Substitutions in a nanobody against an RHS repeat domain-containing protein

Target, from Oceanospirillum beijerinckii: MQVQTNQQLPVSFRYDAQGRISQRITHLEDSEKPNIRTWYYDDNGEQPVRIQWEDGTSSQFEYDVEGNLVSTVNPAGHSERYQYGAFDKLIQSTDPLGASTFYFYNKEGEFSGVANS

Starting nanobody, the initial reference (both chains are numbered sequentially): QVQLVESGGGLVQAGGSLRLSCAASRRLSSPGSMAWFRQAPGKEREFVAKINGVTELPTYGDSVKGRFTISRDKGKNTVYLQMDSLKPEDTAVYYCAASLQGSRRTGESDFDYWGQGTQVTVSS

Structure prediction before any mutation:
Amino acid sequence: MQVQTNQQLPVSFRYDAQGRISQRITHLEDSEKPNIRTWYYDDNGEQPVRIQWEDGTSSQFEYDVEGNLVSTVNPAGHSERYQYGAFDKLIQSTDPLGASTFYFYNKEGEFSGVANS
Amino acid sequence: QVQLVESGGGLVQAGGSLRLSCAASRRLSSPGSMAWFRQAPGKEREFVAKINGVTELPTYGDSVKGRFTISRDKGKNTVYLQMDSLKPEDTAVYYCAASLQGSRRTGESDFDYWGQGTQVTVSS
Repeated sequence: MQVQTNQQLPVSFRYDAQGRISQRITHLEDSEKPNIRTWYYDDNGEQPVRIQWEDGTSSQFEYDVEGNLVSTVNPAGHSERYQYGAFDKLIQSTDPLGASTFYFYNKEGEFSGVANS
Repeated sequence: QVQLVESGGGLVQAGGSLRLSCAASRRLSSPGSMAWFRQAPGKEREFVAKINGVTELPTYGDSVKGRFTISRDKGKNTVYLQMDSLKPEDTAVYYCAASLQGSRRTGESDFDYWGQGTQVTVSS
């Protein structure tokens, strides 16, 4: 007969008018209010520019013209930055303290190694 | 070097549920994603779901949308796949994968690390 596991789904999703995921809703058993995570988009963007987390805090995101993530700001205001090279490959990440990680690729475009600053 | 280890596979009746886990040997410091792929006997490996490591935005393959849920733990070294309303067509080896890139692409060549796979069998 009908499988009963769907009766206890802890997570559901909402979509905006453009079909993009806009909310993740966690239905806790004895809670009057569900936990809600919200993704916000620019009008024509397919990637979120802001998330409101379940605790009410927010993170923000920026992208280059190719759609690559270039900056994040966490709820504490700390930023991480990312740089891309040929074929949109990640070549550098920089943490909030300014420390960088470098990513290398062979002639075939395959990941070959990392180095820290 | 990152190693991915899947667990949680098994045999389940149609309509049942399973939860797969994938543990990474260390946290990736890139804006990449962790994902699940699957391969049924005689078929090509297909994308199932991914979760962006920074935005936590999930992406689902059409055949699992609404039935499967991908999530990460707060340590962000482990990703889960909650599989509900399972069908015999979901029978496959499920592979965990990770990418360094924040790309929205879902092809096999877009992922840099792969696990060994875990078998999921859904009986009718």

All structures and effects on binding are computed estimates, untested by experiment.

1. Should P31I/S103N be considered a gain-of-binding variant? Yes, it is predicted to gain binding and becomes the reference. In CDR1, I31 keeps proline's contacts with target Y82 and L90 and adds L69, so the longer hydrophobic side chain may fill this patch better. Position 103 in CDR3 makes no consistent contact before or after. Binder Q101 also gains a hydrogen bond to the target's L90 backbone. Neither substitution is tested alone.

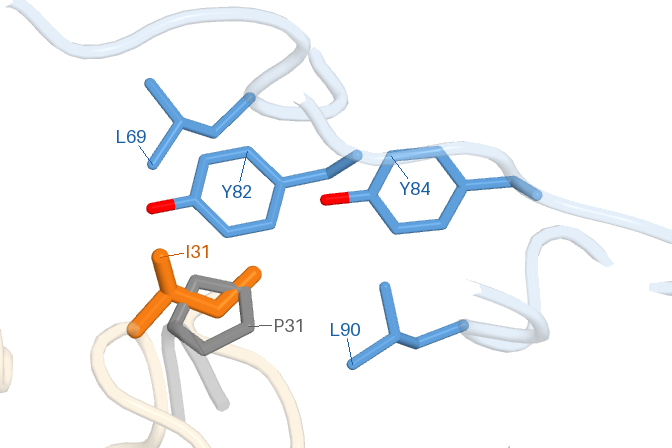
P31I beside target L69, Y82, Y84 and L90, with the old side chain gray, the new one orange and target residues blue. Here and below, any dashes link polar atoms that lie close in one sampled model; only those that persist from model to model count as bonds in the text.

2. Is the E56S/R104S variant a poorer binder than the reference? Yes, it is predicted to be far poorer and is dropped. In the reference, E56 in CDR2 forms a salt bridge with target R37 and rests against W53, while R104 in CDR3 pairs with target E46. Serine can replace neither charge, which may explain why the variant cannot be placed reliably on the target.

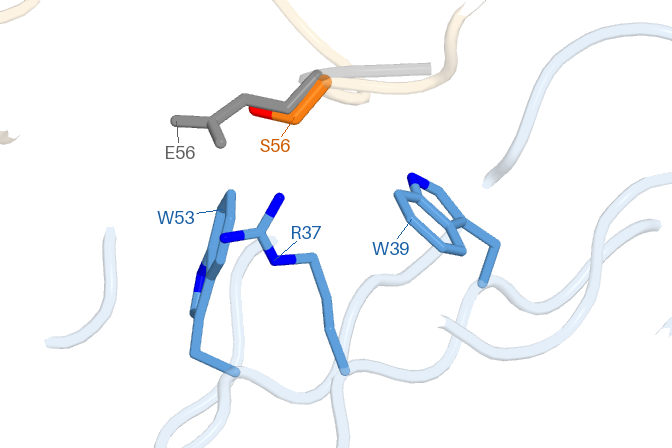
E56S near target R37, W39 and W53, with the variant laid onto the reference pose.

3. How would L100V change the binder's engagement with the target? It strengthens predicted engagement and is carried forward. L100 in CDR3 touches target Y105 and F111, whereas valine keeps only F111. A compact side chain may sit more comfortably against this aromatic surface, but the contacts alone do not explain the gain.

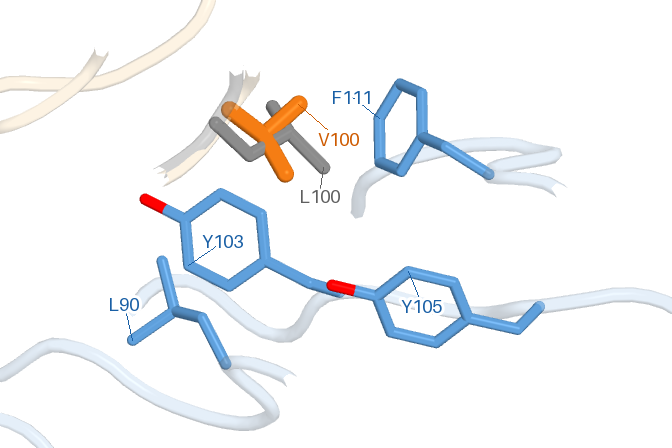
L100V beside target L90, Y103, Y105 and F111.

4. What happens to binding in the P58L variant? It likely goes down, so proline stays. P58 in CDR2 lies against target F13, I21 and W39. Leucine loses W39, as does the neighboring binder residue L57. Proline's rigid ring may hold this stretch in a shape that suits the hydrophobic patch.

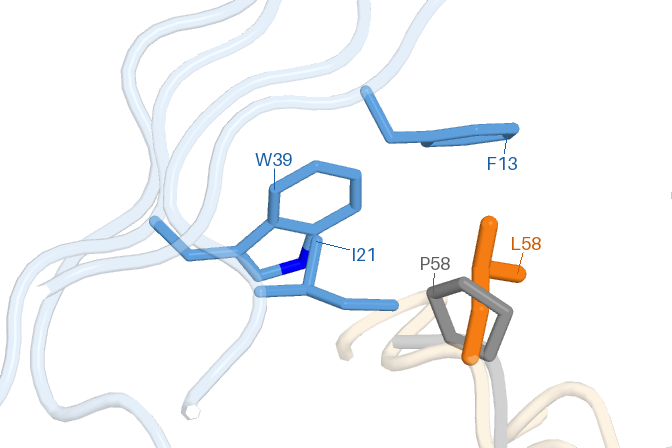
P58L beside target F13, I21 and W39.

5. Should V100K be considered a gain-of-binding variant? No, it is predicted to lose a great deal of binding, and valine stays. Lysine keeps target F111 and reaches Y105, but binder S29 loses target Y103 and binder D112 loses F111. A long, charged side chain probably disturbs this aromatic region. As with leucine here, reaching Y105 does not bring a better result.

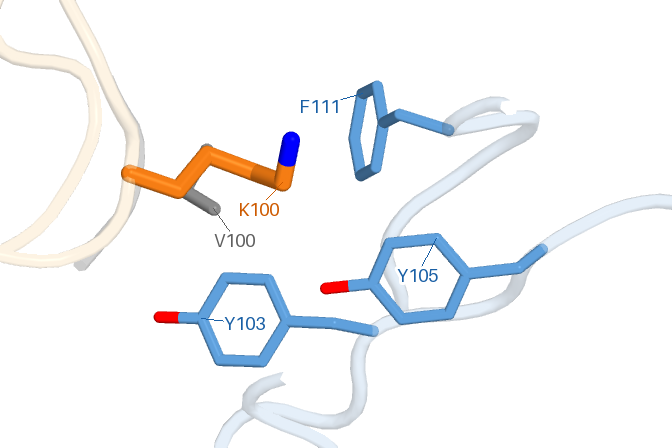
V100K beside target Y103, Y105 and F111.

6. Is the T55M/Y113F variant a poorer binder than the reference? No, it is predicted to be about equivalent, and the reference stands. T55 in CDR2 makes a backbone hydrogen bond to target W39 and touches P48, I51 and F61. Methionine preserves these and extends to Y63 and L69. Position 113 in CDR3 meets target F111 with or without its hydroxyl. The site seems to have room for a longer nonpolar side chain at 55, though the pair brings no net benefit.

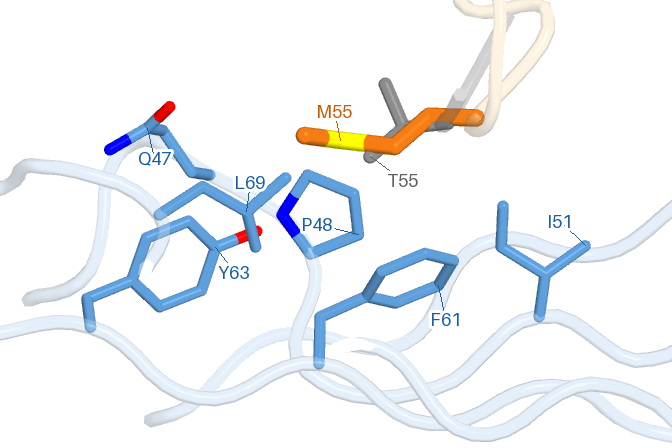
T55M beside target Q47, P48, I51, F61, Y63 and L69.

7. How would I31L change the binder's engagement with the target? It weakens predicted engagement, so isoleucine stays. Both isomers touch target L69, Y82 and L90, and binder V54 even gains L69. The contacts leave the loss unexplained, although isoleucine's branching near the backbone may fit the patch better.

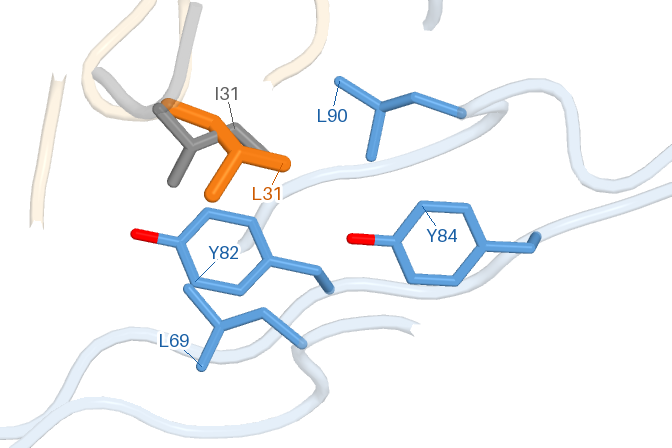
I31L beside target L69, Y82, Y84 and L90.

8. What happens to binding in the V54F/P58S variant? It likely falls sharply, and both CDR2 substitutions are discarded. Phenylalanine trades valine's contact with target F61 for L69, which binder I31 loses, suggesting that the ring crowds its neighbor. Serine at 58 gives up target F13, I21 and W39 altogether. Either change could account for the drop.

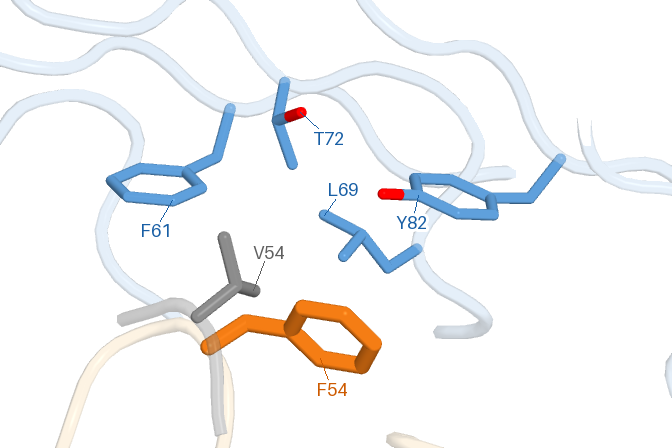
V54F beside target F61, L69, T72 and Y82.

9. Should T55V/V100N be considered a gain-of-binding variant? No, it is predicted to lose binding and is set aside. V55 keeps the backbone hydrogen bond to target W39 and the contacts with P48 and F61, but loses I51. N100 leaves target F111 for L90, putting a polar amide against a nonpolar side chain. A new salt bridge between binder R105 and target D88 apparently does not compensate.

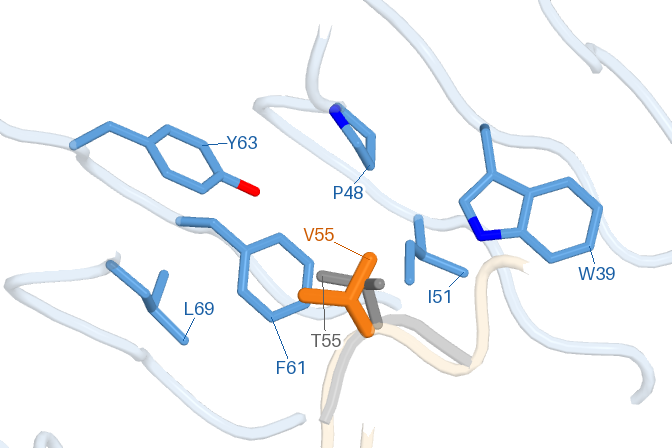
T55V beside target W39, P48, I51, F61, Y63 and L69.

10. Is the G102E/D112V variant a poorer binder than the reference? No, it is predicted to be a better binder and becomes the new reference. Both positions are in CDR3, and 102 has no lasting target contact as either residue. Position 112 touches target F111 in both designs, but valine plausibly suits that ring better than a charged aspartate. Binder L28 also gains F111, and binder V100 gains target L90. The improvement belongs to the pair.

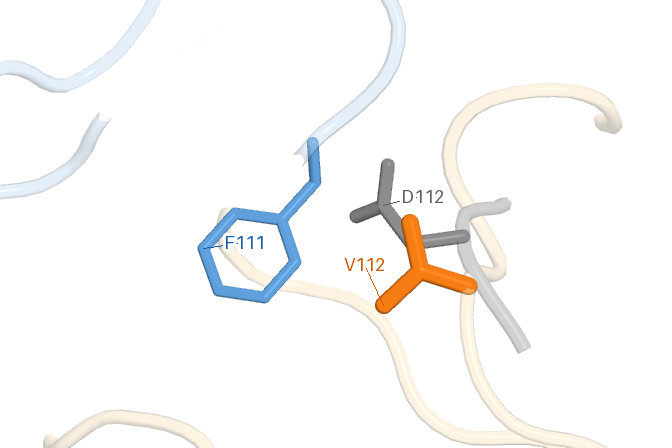
D112V beside target F111.

11. How would G53L/R104L change the binder's engagement with the target? It greatly weakens predicted engagement, and the reference is kept. L104 still lies against target E46 and touches Q47, but cannot form arginine's salt bridge with E46. Position 53 in CDR2 makes no consistent contact either way, though replacing glycine could strain the loop. Binder L28 and V100 also lose target F111 and L90, respectively.

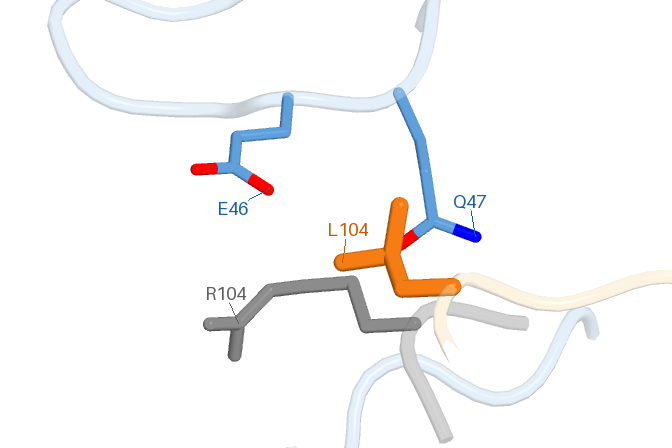
R104L beside target E46 and Q47.

12. What happens to binding in the L57I/R104L variant? It likely drops steeply, so neither substitution is kept. The nanobody adopts a different pose: position 57 in CDR2 leaves target I21, W39 and P48 for F111, and position 104 leaves E46 for Y82. These new contacts reflect the relocation. Losing the salt bridge is a plausible cause, though isoleucine may contribute.

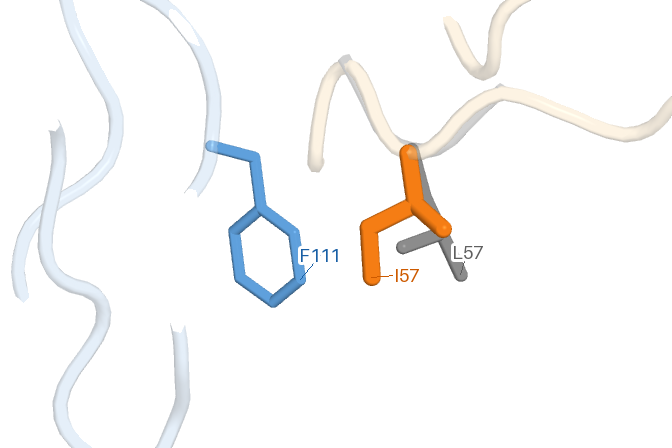
L57I near target F111, with the reference binder laid onto the new pose.

13. Should L28R/S29G be considered a gain-of-binding variant? No, it is predicted to lose much of its binding and is discarded. In CDR1, L28 rests against target F111 and S29 against Y103. Arginine only grazes target N116, and glycine only brushes S93 and Y103. Binder S30 also loses its hydrogen bond to target E80, and binder I31 loses L90. Added charge and flexibility may together unseat the loop.

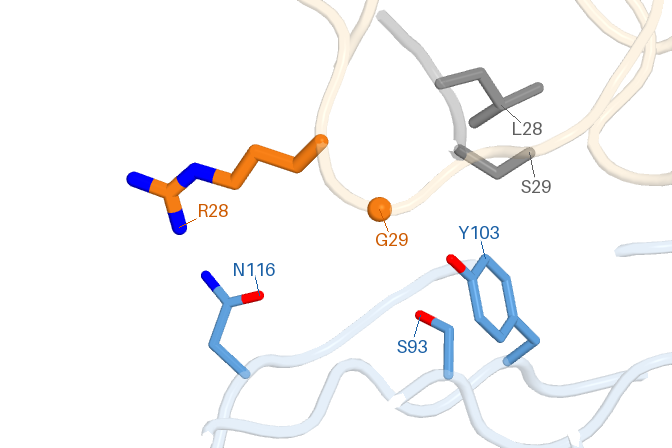
L28R and S29G near target S93, Y103 and N116, with the reference binder laid onto the new pose.

14. Is the S29A/T55D variant a poorer binder than the reference? Yes, it is predicted to be poorer, and the reference stands. A29 retains only a faint contact with target Y103. D55 keeps the backbone hydrogen bond to target W39 but loses I51, and its charge sits beside nonpolar P48 and F61, probably at a cost. Binder L28 and Y113 also lose target F111.

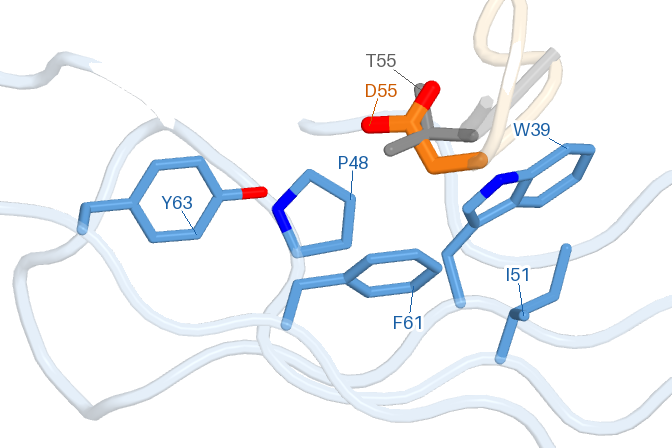
T55D beside target W39, P48, I51, F61 and Y63.

15. How would L28F/E56R change the binder's engagement with the target? It sharply weakens predicted engagement and is not carried forward. The pose shifts, and neither new residue holds a contact: position 28 loses target F111, and position 56 loses R37 and W53. Arginine at 56 would face a like charge in target R37, a likely source of repulsion, although the bulkier F28 may also matter.

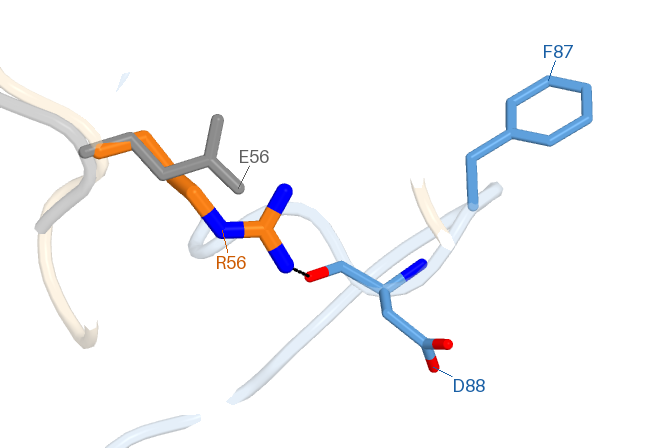
E56R near target F87 and D88, with the reference binder laid onto the new pose.

16. What happens to binding in the T55K/V112N variant? It likely goes far down, and the reference is kept. The variant has no dependable modeled position, so its contacts cannot be read. Lysine would bring charge to target P48, I51 and F61, and asparagine would replace valine's hydrophobic contact with target F111. Both seem poor matches for those surfaces.

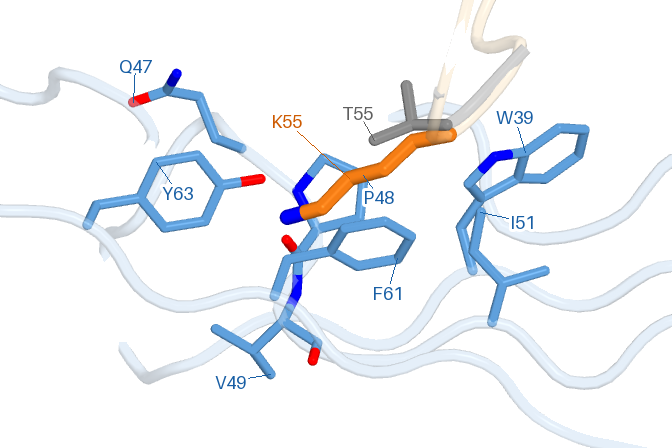
T55K near target W39, Q47, P48, V49, I51, F61 and Y63, with the variant laid onto the reference pose.

The best design overall is variant 10, which carries P31I/L100V/G102E/S103N/D112V. It is predicted to bind far better than the start, with a confidently modeled interface.

Its sequence: QVQLVESGGGLVQAGGSLRLSCAASRRLSSIGSMAWFRQAPGKEREFVAKINGVTELPTYGDSVKGRFTISRDKGKNTVYLQMDSLKPEDTAVYYCAASVQENRRTGESDFVYWGQGTQVTVSS

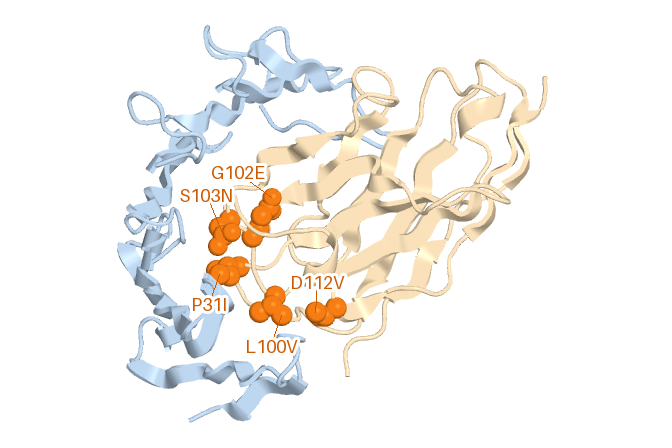
The final complex, with the target pale blue, the binder pale orange and side chains that differ from the start as orange spheres.

For this target, the predictions favor closely fitting hydrophobic side chains across its aromatic-rich strands. Binder position 31 does best with isoleucine against target L69, Y82 and L90, and position 100 with valine against L90, Y103 and F111. Binder L28, V112 and Y113 also gather around target F111, with binder S29 against target Y103. In CDR2, the favored arrangement keeps V54 on target F61, L57 and P58 on the patch around target I21, and an uncharged residue at 55, threonine or possibly methionine, with its backbone bonded to target W39.

The predictions also favor keeping binder E56 paired with target R37 and binder R104 with target E46. Every variant that removes either fares far worse, though always alongside another substitution. In the final model, binder R105 and D110 form further salt bridges with target D88 and K89, respectively, and binder Q101 and N103 hydrogen-bond to the target's backbone at D88 and L90 and to N68, respectively.

The clearest changes to avoid are lysine at binder position 100 and leucine at 31 or 58, each unfavorable on its own. Paired substitutions also argue against charge at 55, bulk at 54, and replacing L28 or S29. Matching shape and charge appears to matter more than touching additional target residues.